Antibody variants against a Desulfurococcaceae DUF2283 domain-containing protein

This site asks a binder to cover hydrophobic side chains on a set of β-strands while accommodating the charged and polar groups scattered among them. Many of those neighbours are carboxylates, which are costly to take out of water without a partner. The target is a DUF2283 domain-containing protein from Desulfurococcaceae, possibly a single domain of it, and the binder is an antibody Fv.

Target sequence: MEKKYFIENLGNVWIEYDRQNDILYLHFTTEIGDADEEVLSEDGDVVFRLKEGRLISVMVLNFSEKIGGTII

Starting Fv: VH: EVQLVQSGAEVKKPGSSVKVSCKASGGNFLKSFISWVRQAPGQGLEWMGGIIPVIDKANYAQKFQGRVTITADESTSTAYMELSSLRSEDTAVYYCARSPLAGLGGAESWGQGTLVTVSS VL: NFMLTQPHSVSESPGKTVTISCTRSSGSFGNYGAYWYQQRPGSAPTTVIYRNNERASGVPDRFSGSIDSSSNSASLTISGLKTEDEADYYCQSSDTIFTNWVFGGGTKLTVL

This is the structural model for those sequences.
Amino acid sequence: MEKKYFIENLGNVWIEYDRQNDILYLHFTTEIGDADEEVLSEDGDVVFRLKEGRLISVMVLNFSEKIGGTII
Amino acid sequence: EVQLVQSGAEVKKPGSSVKVSCKASGGNFLKSFISWVRQAPGQGLEWMGGIIPVIDKANYAQKFQGRVTITADESTSTAYMELSSLRSEDTAVYYCARSPLAGLGGAESWGQGTLVTVSS
Amino acid sequence: NFMLTQPHSVSESPGKTVTISCTRSSGSFGNYGAYWYQQRPGSAPTTVIYRNNERASGVPDRFSGSIDSSSNSASLTISGLKTEDEADYYCQSSDTIFTNWVFGGGTKLTVL
Repeated sequence: MEKKYFIENLGNVWIEYDRQNDILYLHFTTEIGDADEEVLSEDGDVVFRLKEGRLISVMVLNFSEKIGGTII
Repeated sequence: EVQLVQSGAEVKKPGSSVKVSCKASGGNFLKSFISWVRQAPGQGLEWMGGIIPVIDKANYAQKFQGRVTITADESTSTAYMELSSLRSEDTAVYYCARSPLAGLGGAESWGQGTLVTVSS
Repeated sequence: NFMLTQPHSVSESPGKTVTISCTRSSGSFGNYGAYWYQQRPGSAPTTVIYRNNERASGVPDRFSGSIDSSSNSASLTISGLKTEDEADYYCQSSDTIFTNWVFGGGTKLTVL
């Protein structure tokens, strides 16, 4: 099932890498916001963090494995 | 909403190990960060480490690196903390705490605590 | 890597307002904010403030949190102080969302 999420302001995108947990964060707000919902992707590799239905950040789990794998 | 229930109190001799359990209910265990925090008698809170069960990845405070092992069992929604080479100064109440992955890394739920007494 | 400094104790009369400070020694609270925990004697901690200013479920609106970037400090403010508010209060922050938690030393609140 294809899912689409709204991002309020693309001008605020920034990246954070948690080396110890190997998680890449994509943040779509100027401050790291509290989400009210988290959604795992079907394969469990990505967490979508939502506030009132809007995507405020994405967590890419096991990120180092993905940059060493297949690039599409 | 998320309830954390820990295993019972333990009395241990110096040099031994202790393994404390923390069973989560009322939330999605995989979408959690489970943290371990201890409190010696009359002292403040001290972070030991934590685990993200969905990726099975644990991190430890430098003070405990090499003596602590934190694991998670998805099938029982239970996290474990094992502390080895116990000394008398490890006498403390050990808490588990949970942060949802939607949160910002602070505790939103706390276990009831497990007293571990290390004496000869 | 950083320390959180709290006053050892504070006191105030019922009905008044008290503020408990938490100063971060290096790096900013900015991206991760501050959490506040209440601990009564003999009990586990409970969370009262999520990230700067969001109250936990069931926490009265007389509890509030704030960040002052210029002084690199977090504050827990309790208005309309009640005797049941007597407890130890801890602030907490981190350098990343899910690792390297640091707690303040705790503040004993006495309601006179």

All structures here are predicted, and each effect on binding comes from a calculation on the interface, not an experiment. Antibody residues are marked HC or LC for the heavy or light chain, and numbering runs sequentially along each chain. Every mutant is built on and compared with the baseline, the best design up to that point.

1. LC T96Y puts a large aromatic ring in CDR-L3, where the threonine only grazes target D18. The change is predicted to be harmless but no help, and is not kept. The tyrosine lies against target E16, Y17 and D18 and hydrogen-bonds to the Y17 backbone, while HC I55 loses target I23. The added contact may only just repay the cost of covering polar surface.

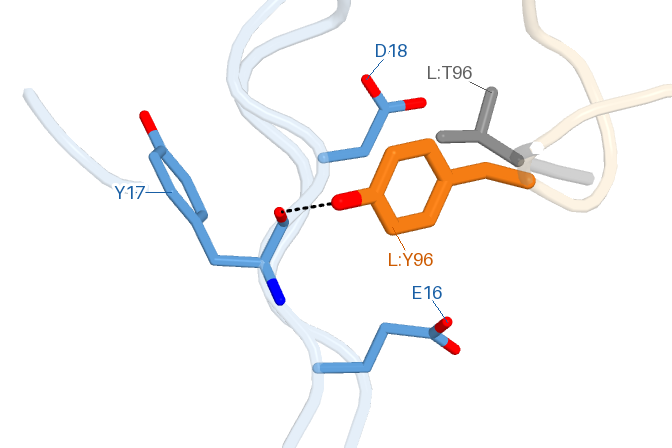
LC T96Y beside target E16, Y17 and D18, with the old side chain in gray, the new one in orange and target residues in blue. Dashes in these pictures mark polar contacts in a single prediction; a bond that most other predictions lack is treated as absent in the text.

2. LC R51Y replaces a CDR-L2 arginine that forms a salt bridge with target E31 and a hydrogen bond to the target I32 backbone. The mutant underperforms in silico, so arginine stays. No reliable pose emerges, but losing a positive charge beside an acidic loop is a plausible cause.

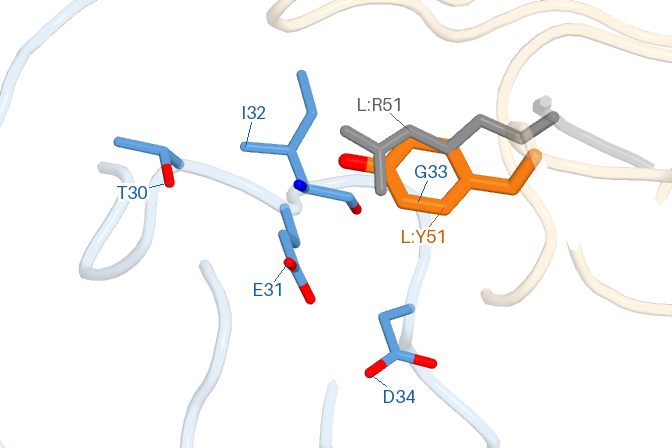
LC R51Y with the target segment from T30 to D34.

3. HC A102N alters a CDR-H3 alanine that rests on target A35 and E38, its backbone hydrogen-bonded to both and to target R49. The modelled interface deteriorates sharply, and the change is dropped. The complex cannot be placed with confidence. A backbone held so close to the target probably leaves little room for a larger side chain.

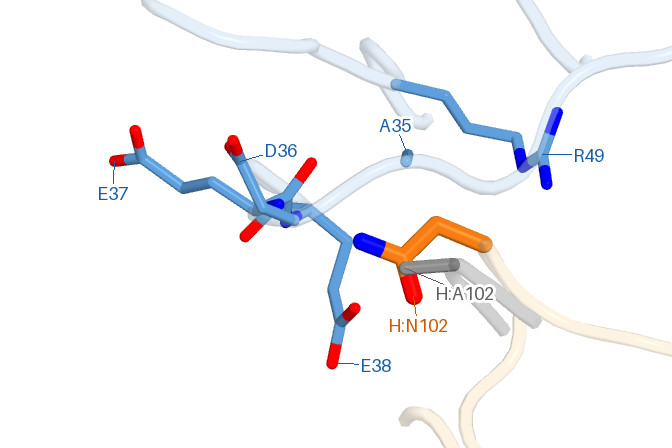
HC A102N laid onto the baseline pose, near target A35, E38 and R49.

4. HC A102L gives the same alanine, seated against target A35 and E38, a bulky nonpolar replacement. This is predicted to be harmful, though less so than asparagine, and alanine remains. Again the pose is uncertain. Since polar and nonpolar replacements both lose, size looks like the shared problem.

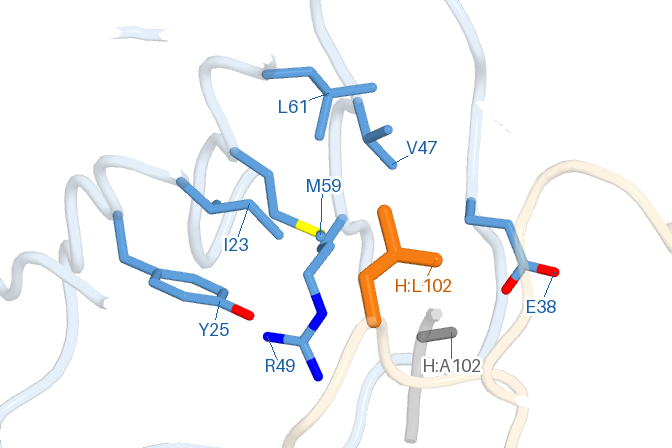
HC A102L superimposed on the baseline pose, among target residues including E38, V47, R49 and M59.

5. HC N59E and LC Y32K come together. The asparagine touches target Q20 and hydrogen-bonds to target N21, while the tyrosine hydrogen-bonds to target E16 and leans on target I32. The pair underperforms badly in silico and is set aside. There is no trustworthy structure to inspect. Two hydrogen bonds are at risk, but this mutant alone cannot apportion the blame.

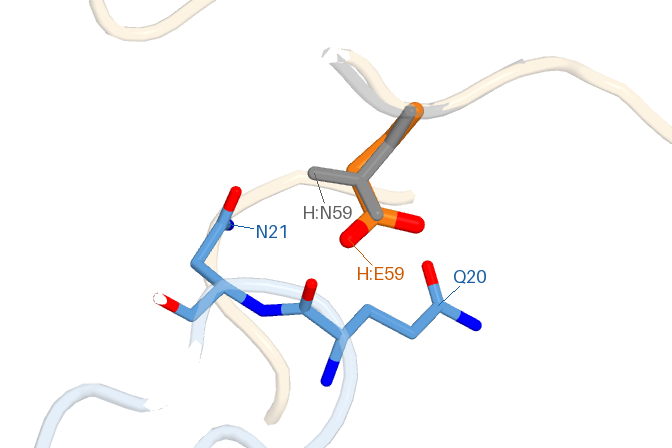
HC N59E placed on the baseline pose, with target Q20 and N21.

6. HC I55E introduces a carboxylate in CDR-H2, where isoleucine contacts target I23, L61 and N62. The prediction is that this is very harmful, and the baseline stands. No convincing pose is found. I suspect the charge, which would sit against hydrophobic side chains and near target D43 and D45.

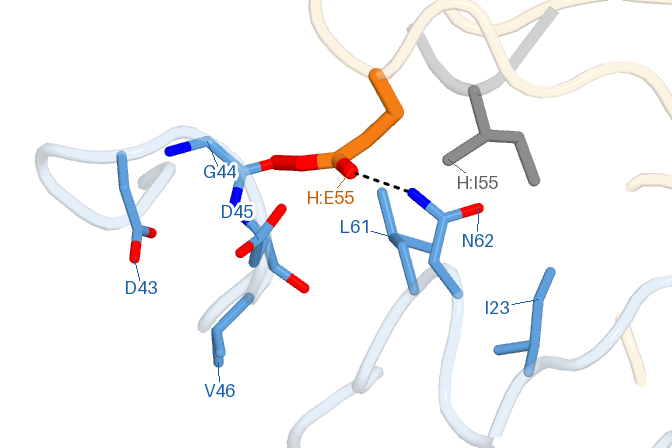
HC I55E with target residues including I23, D43, D45, L61 and N62.

7. LC I97P exchanges a CDR-L3 isoleucine lying against target Y25 for proline. The modelled interface improves, and this mutant becomes the baseline. Proline hardly reaches Y25, so direct contact does not explain the gain. Elsewhere, HC N59 gains a hydrogen bond to target Q20 and LC R51 a salt bridge to target D34, although a few other contacts go. Proline may steady the loop in a useful shape.

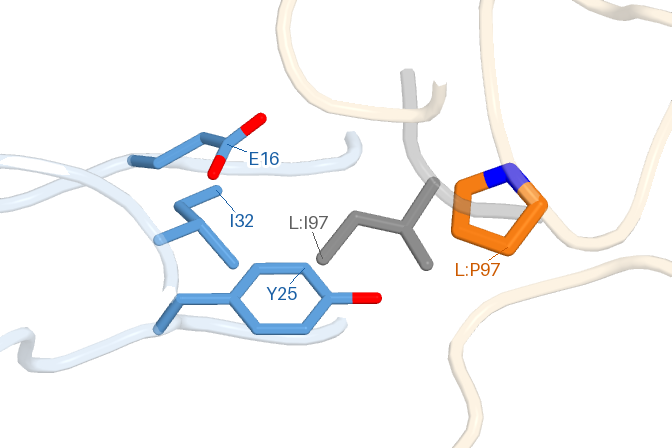
LC I97P near target E16, Y25 and I32.

8. HC P100R places arginine in CDR-H3, where proline just brushes target E38. The mutant outperforms the baseline in silico and is carried forward. Arginine forms a salt bridge with target D34, hydrogen-bonds to the target A35 backbone and lies along target E38. A long, positive side chain seems well matched to this acidic stretch.

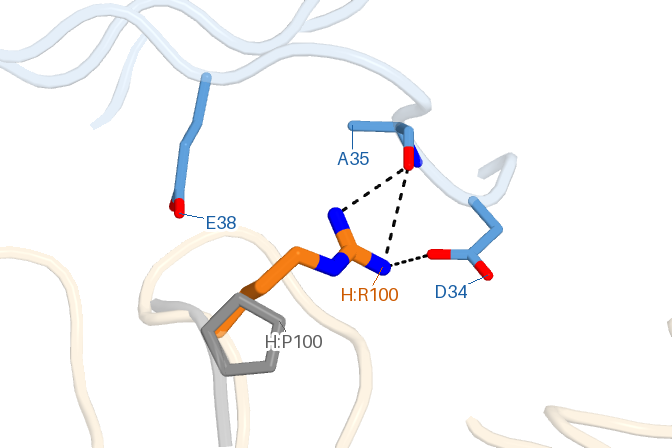
HC P100R with target D34, A35 and E38.

9. HC I55V shortens the side chain touching target L61 and N62, and HC L104Q substitutes an amide for a CDR-H3 leucine resting on target D34. Together they are predicted to be strongly harmful, and neither is kept. Valine retains both contacts, while HC Q104 hydrogen-bonds to the target G33 backbone and, through its own backbone, to target D34. However, HC A102 loses its hydrogen bond to target E38 and its packing against target R49. CDR-H3 may be seated less well despite several new bonds, though the two changes cannot be separated.

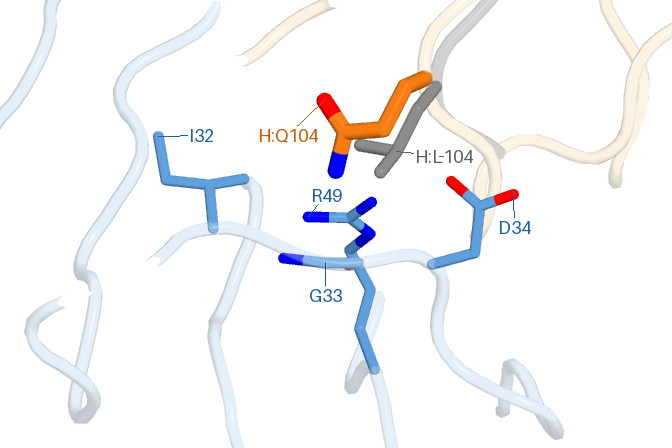
HC L104Q beside target I32, G33, D34 and R49.

10. HC K57L removes a CDR-H2 charge next to target N21. Alongside it, HC L101I reshapes a residue that covers target V47 and M59 and bonds through its backbone to target E38. The modelled interface deteriorates markedly, leaving the baseline in place. HC L57 still touches N21, but HC I52 no longer does, and HC I101 keeps only V47. Branching nearer the backbone could spoil the CDR-H3 fit, and the lost charge could matter too.

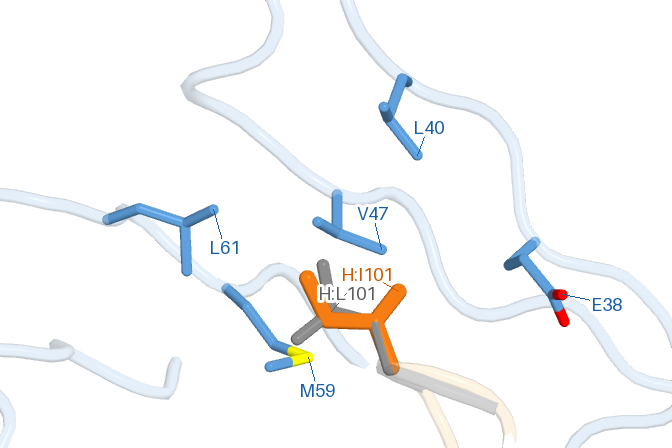
HC L101I among target E38, L40, V47, M59 and L61.

11. HC K31N and HC I55N install two asparagines. The CDR-H1 lysine contacts target E38 and L40 and hydrogen-bonds to the E38 backbone, while the isoleucine meets target L61 and N62. In silico the mutant performs about level with the baseline, which is retained. HC N31 hydrogen-bonds to E38 and still touches L40, and HC N55 bonds to the target N21 backbone. New polar bonds may offset lost packing. That a neutral polar residue is tolerated at HC 55, at least in this pair, supports charge as the trouble with glutamate.

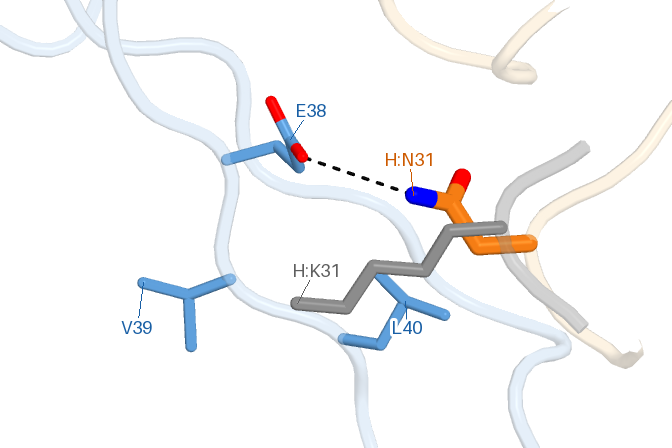
HC K31N next to target E38, V39 and L40.

12. HC K57D reverses the charge of the lysine that lies against target N21. The mutant underperforms by a wide margin in silico and is discarded. Aspartate scarcely reaches N21, HC I52 loses that contact too, and HC L101 comes away from target V47 and M59. Both mutants lacking this lysine fare poorly, suggesting that its reach or its charge helps position the antibody on an acidic target.

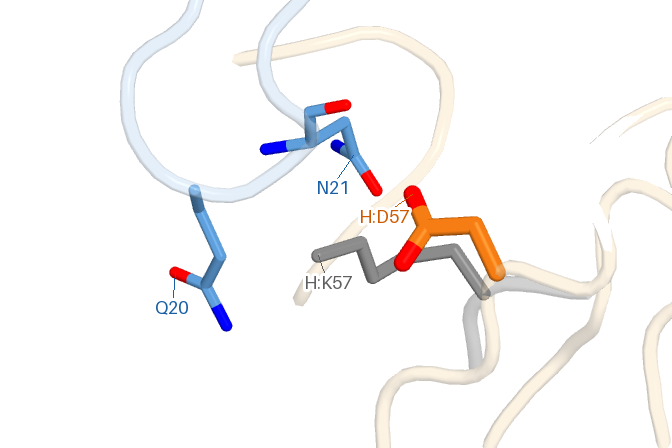
HC K57D with target Q20 and N21.

13. LC Y32K, now on its own, replaces the CDR-L1 tyrosine hydrogen-bonded to target E16. The modelled interface neither improves nor deteriorates appreciably, and tyrosine stays. Lysine makes no lasting contact with the target, so the hydrogen bond appears dispensable. This points toward HC N59E as the main liability in mutant 5, although the baseline has since changed.

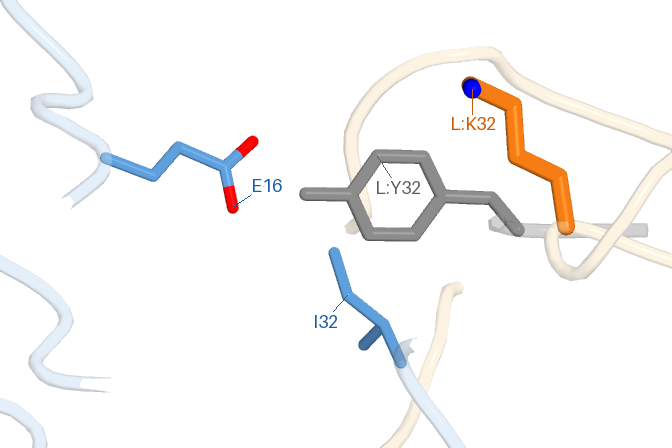
LC Y32K near target E16 and I32.

14. HC N59P puts proline where asparagine now hydrogen-bonds to both target Q20 and N21. The change is predicted to be harmful and is not adopted. Proline makes only glancing contact with either, and LC F98 loses its contact with target N21. The missing amide is the likely cause, though proline may also strain the backbone.

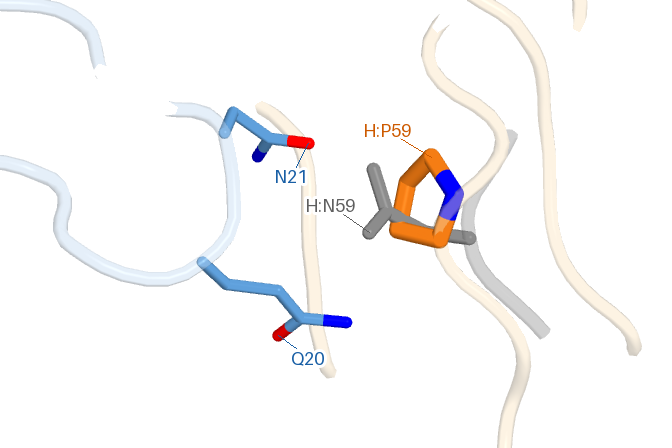
HC N59P beside target Q20 and N21.

15. HC K31L replaces the lysine that touches target E38 and L40 and bonds to the E38 backbone, while HC V54I enlarges a CDR-H2 valine resting on target L40. The pair outperforms the baseline in silico, and both changes are kept. Leucine gives up the hydrogen bond but holds both packing contacts, and isoleucine spans target L40 and L61. HC L104 also settles against target Y25, R49 and M59, while a few contacts lapse, including that of HC K57 with target N21. Better coverage of the hydrophobic strand surface probably explains the gain, but neither change can be credited alone.

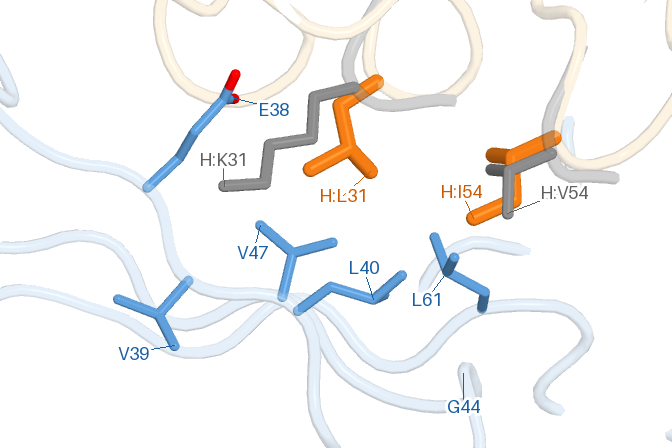
HC K31L and HC V54I with target residues including E38, L40, V47 and L61.

The best design of the series combines LC I97P with HC P100R, K31L and V54I. Its interface is confidently predicted, and it far outperforms the starting Fv in silico.

Final Fv: VH: EVQLVQSGAEVKKPGSSVKVSCKASGGNFLLSFISWVRQAPGQGLEWMGGIIPIIDKANYAQKFQGRVTITADESTSTAYMELSSLRSEDTAVYYCARSRLAGLGGAESWGQGTLVTVSS VL: NFMLTQPHSVSESPGKTVTISCTRSSGSFGNYGAYWYQQRPGSAPTTVIYRNNERASGVPDRFSGSIDSSSNSASLTISGLKTEDEADYYCQSSDTPFTNWVFGGGTKLTVL

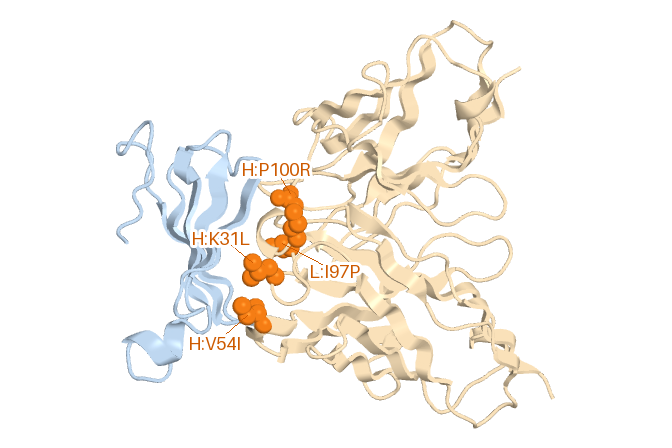
The whole final complex, with the target in pale blue, the antibody in pale orange and side chains that differ from the start as orange spheres.

The predictions favor a hydrophobic centre supplied mainly by the heavy chain. HC L31, I54 and I55 cover target L40 and L61, while HC L101 and L104 share target M59, with HC L104 also reaching target Y25. Between those two leucines, a small residue is favored at HC 102, whose backbone bonds to target E38 and R49. Around this centre, the models prefer arginine at HC 100, which in the final design meets the target A35 backbone and E38, and at LC 51, which pairs with target D34. They also favor asparagine at HC 59 for target Q20 and N21, along with lysine at HC 57 and proline at LC 97, both of which may act indirectly.

The models argue against bulk at HC 102, proline at HC 59, and carboxylates at HC 55, HC 57 and probably HC 59. The pairs HC I55V with L104Q and HC K57L with L101I are also disfavored. LC 32 and LC 96 tolerate the replacements tried, with no predicted gain in binding.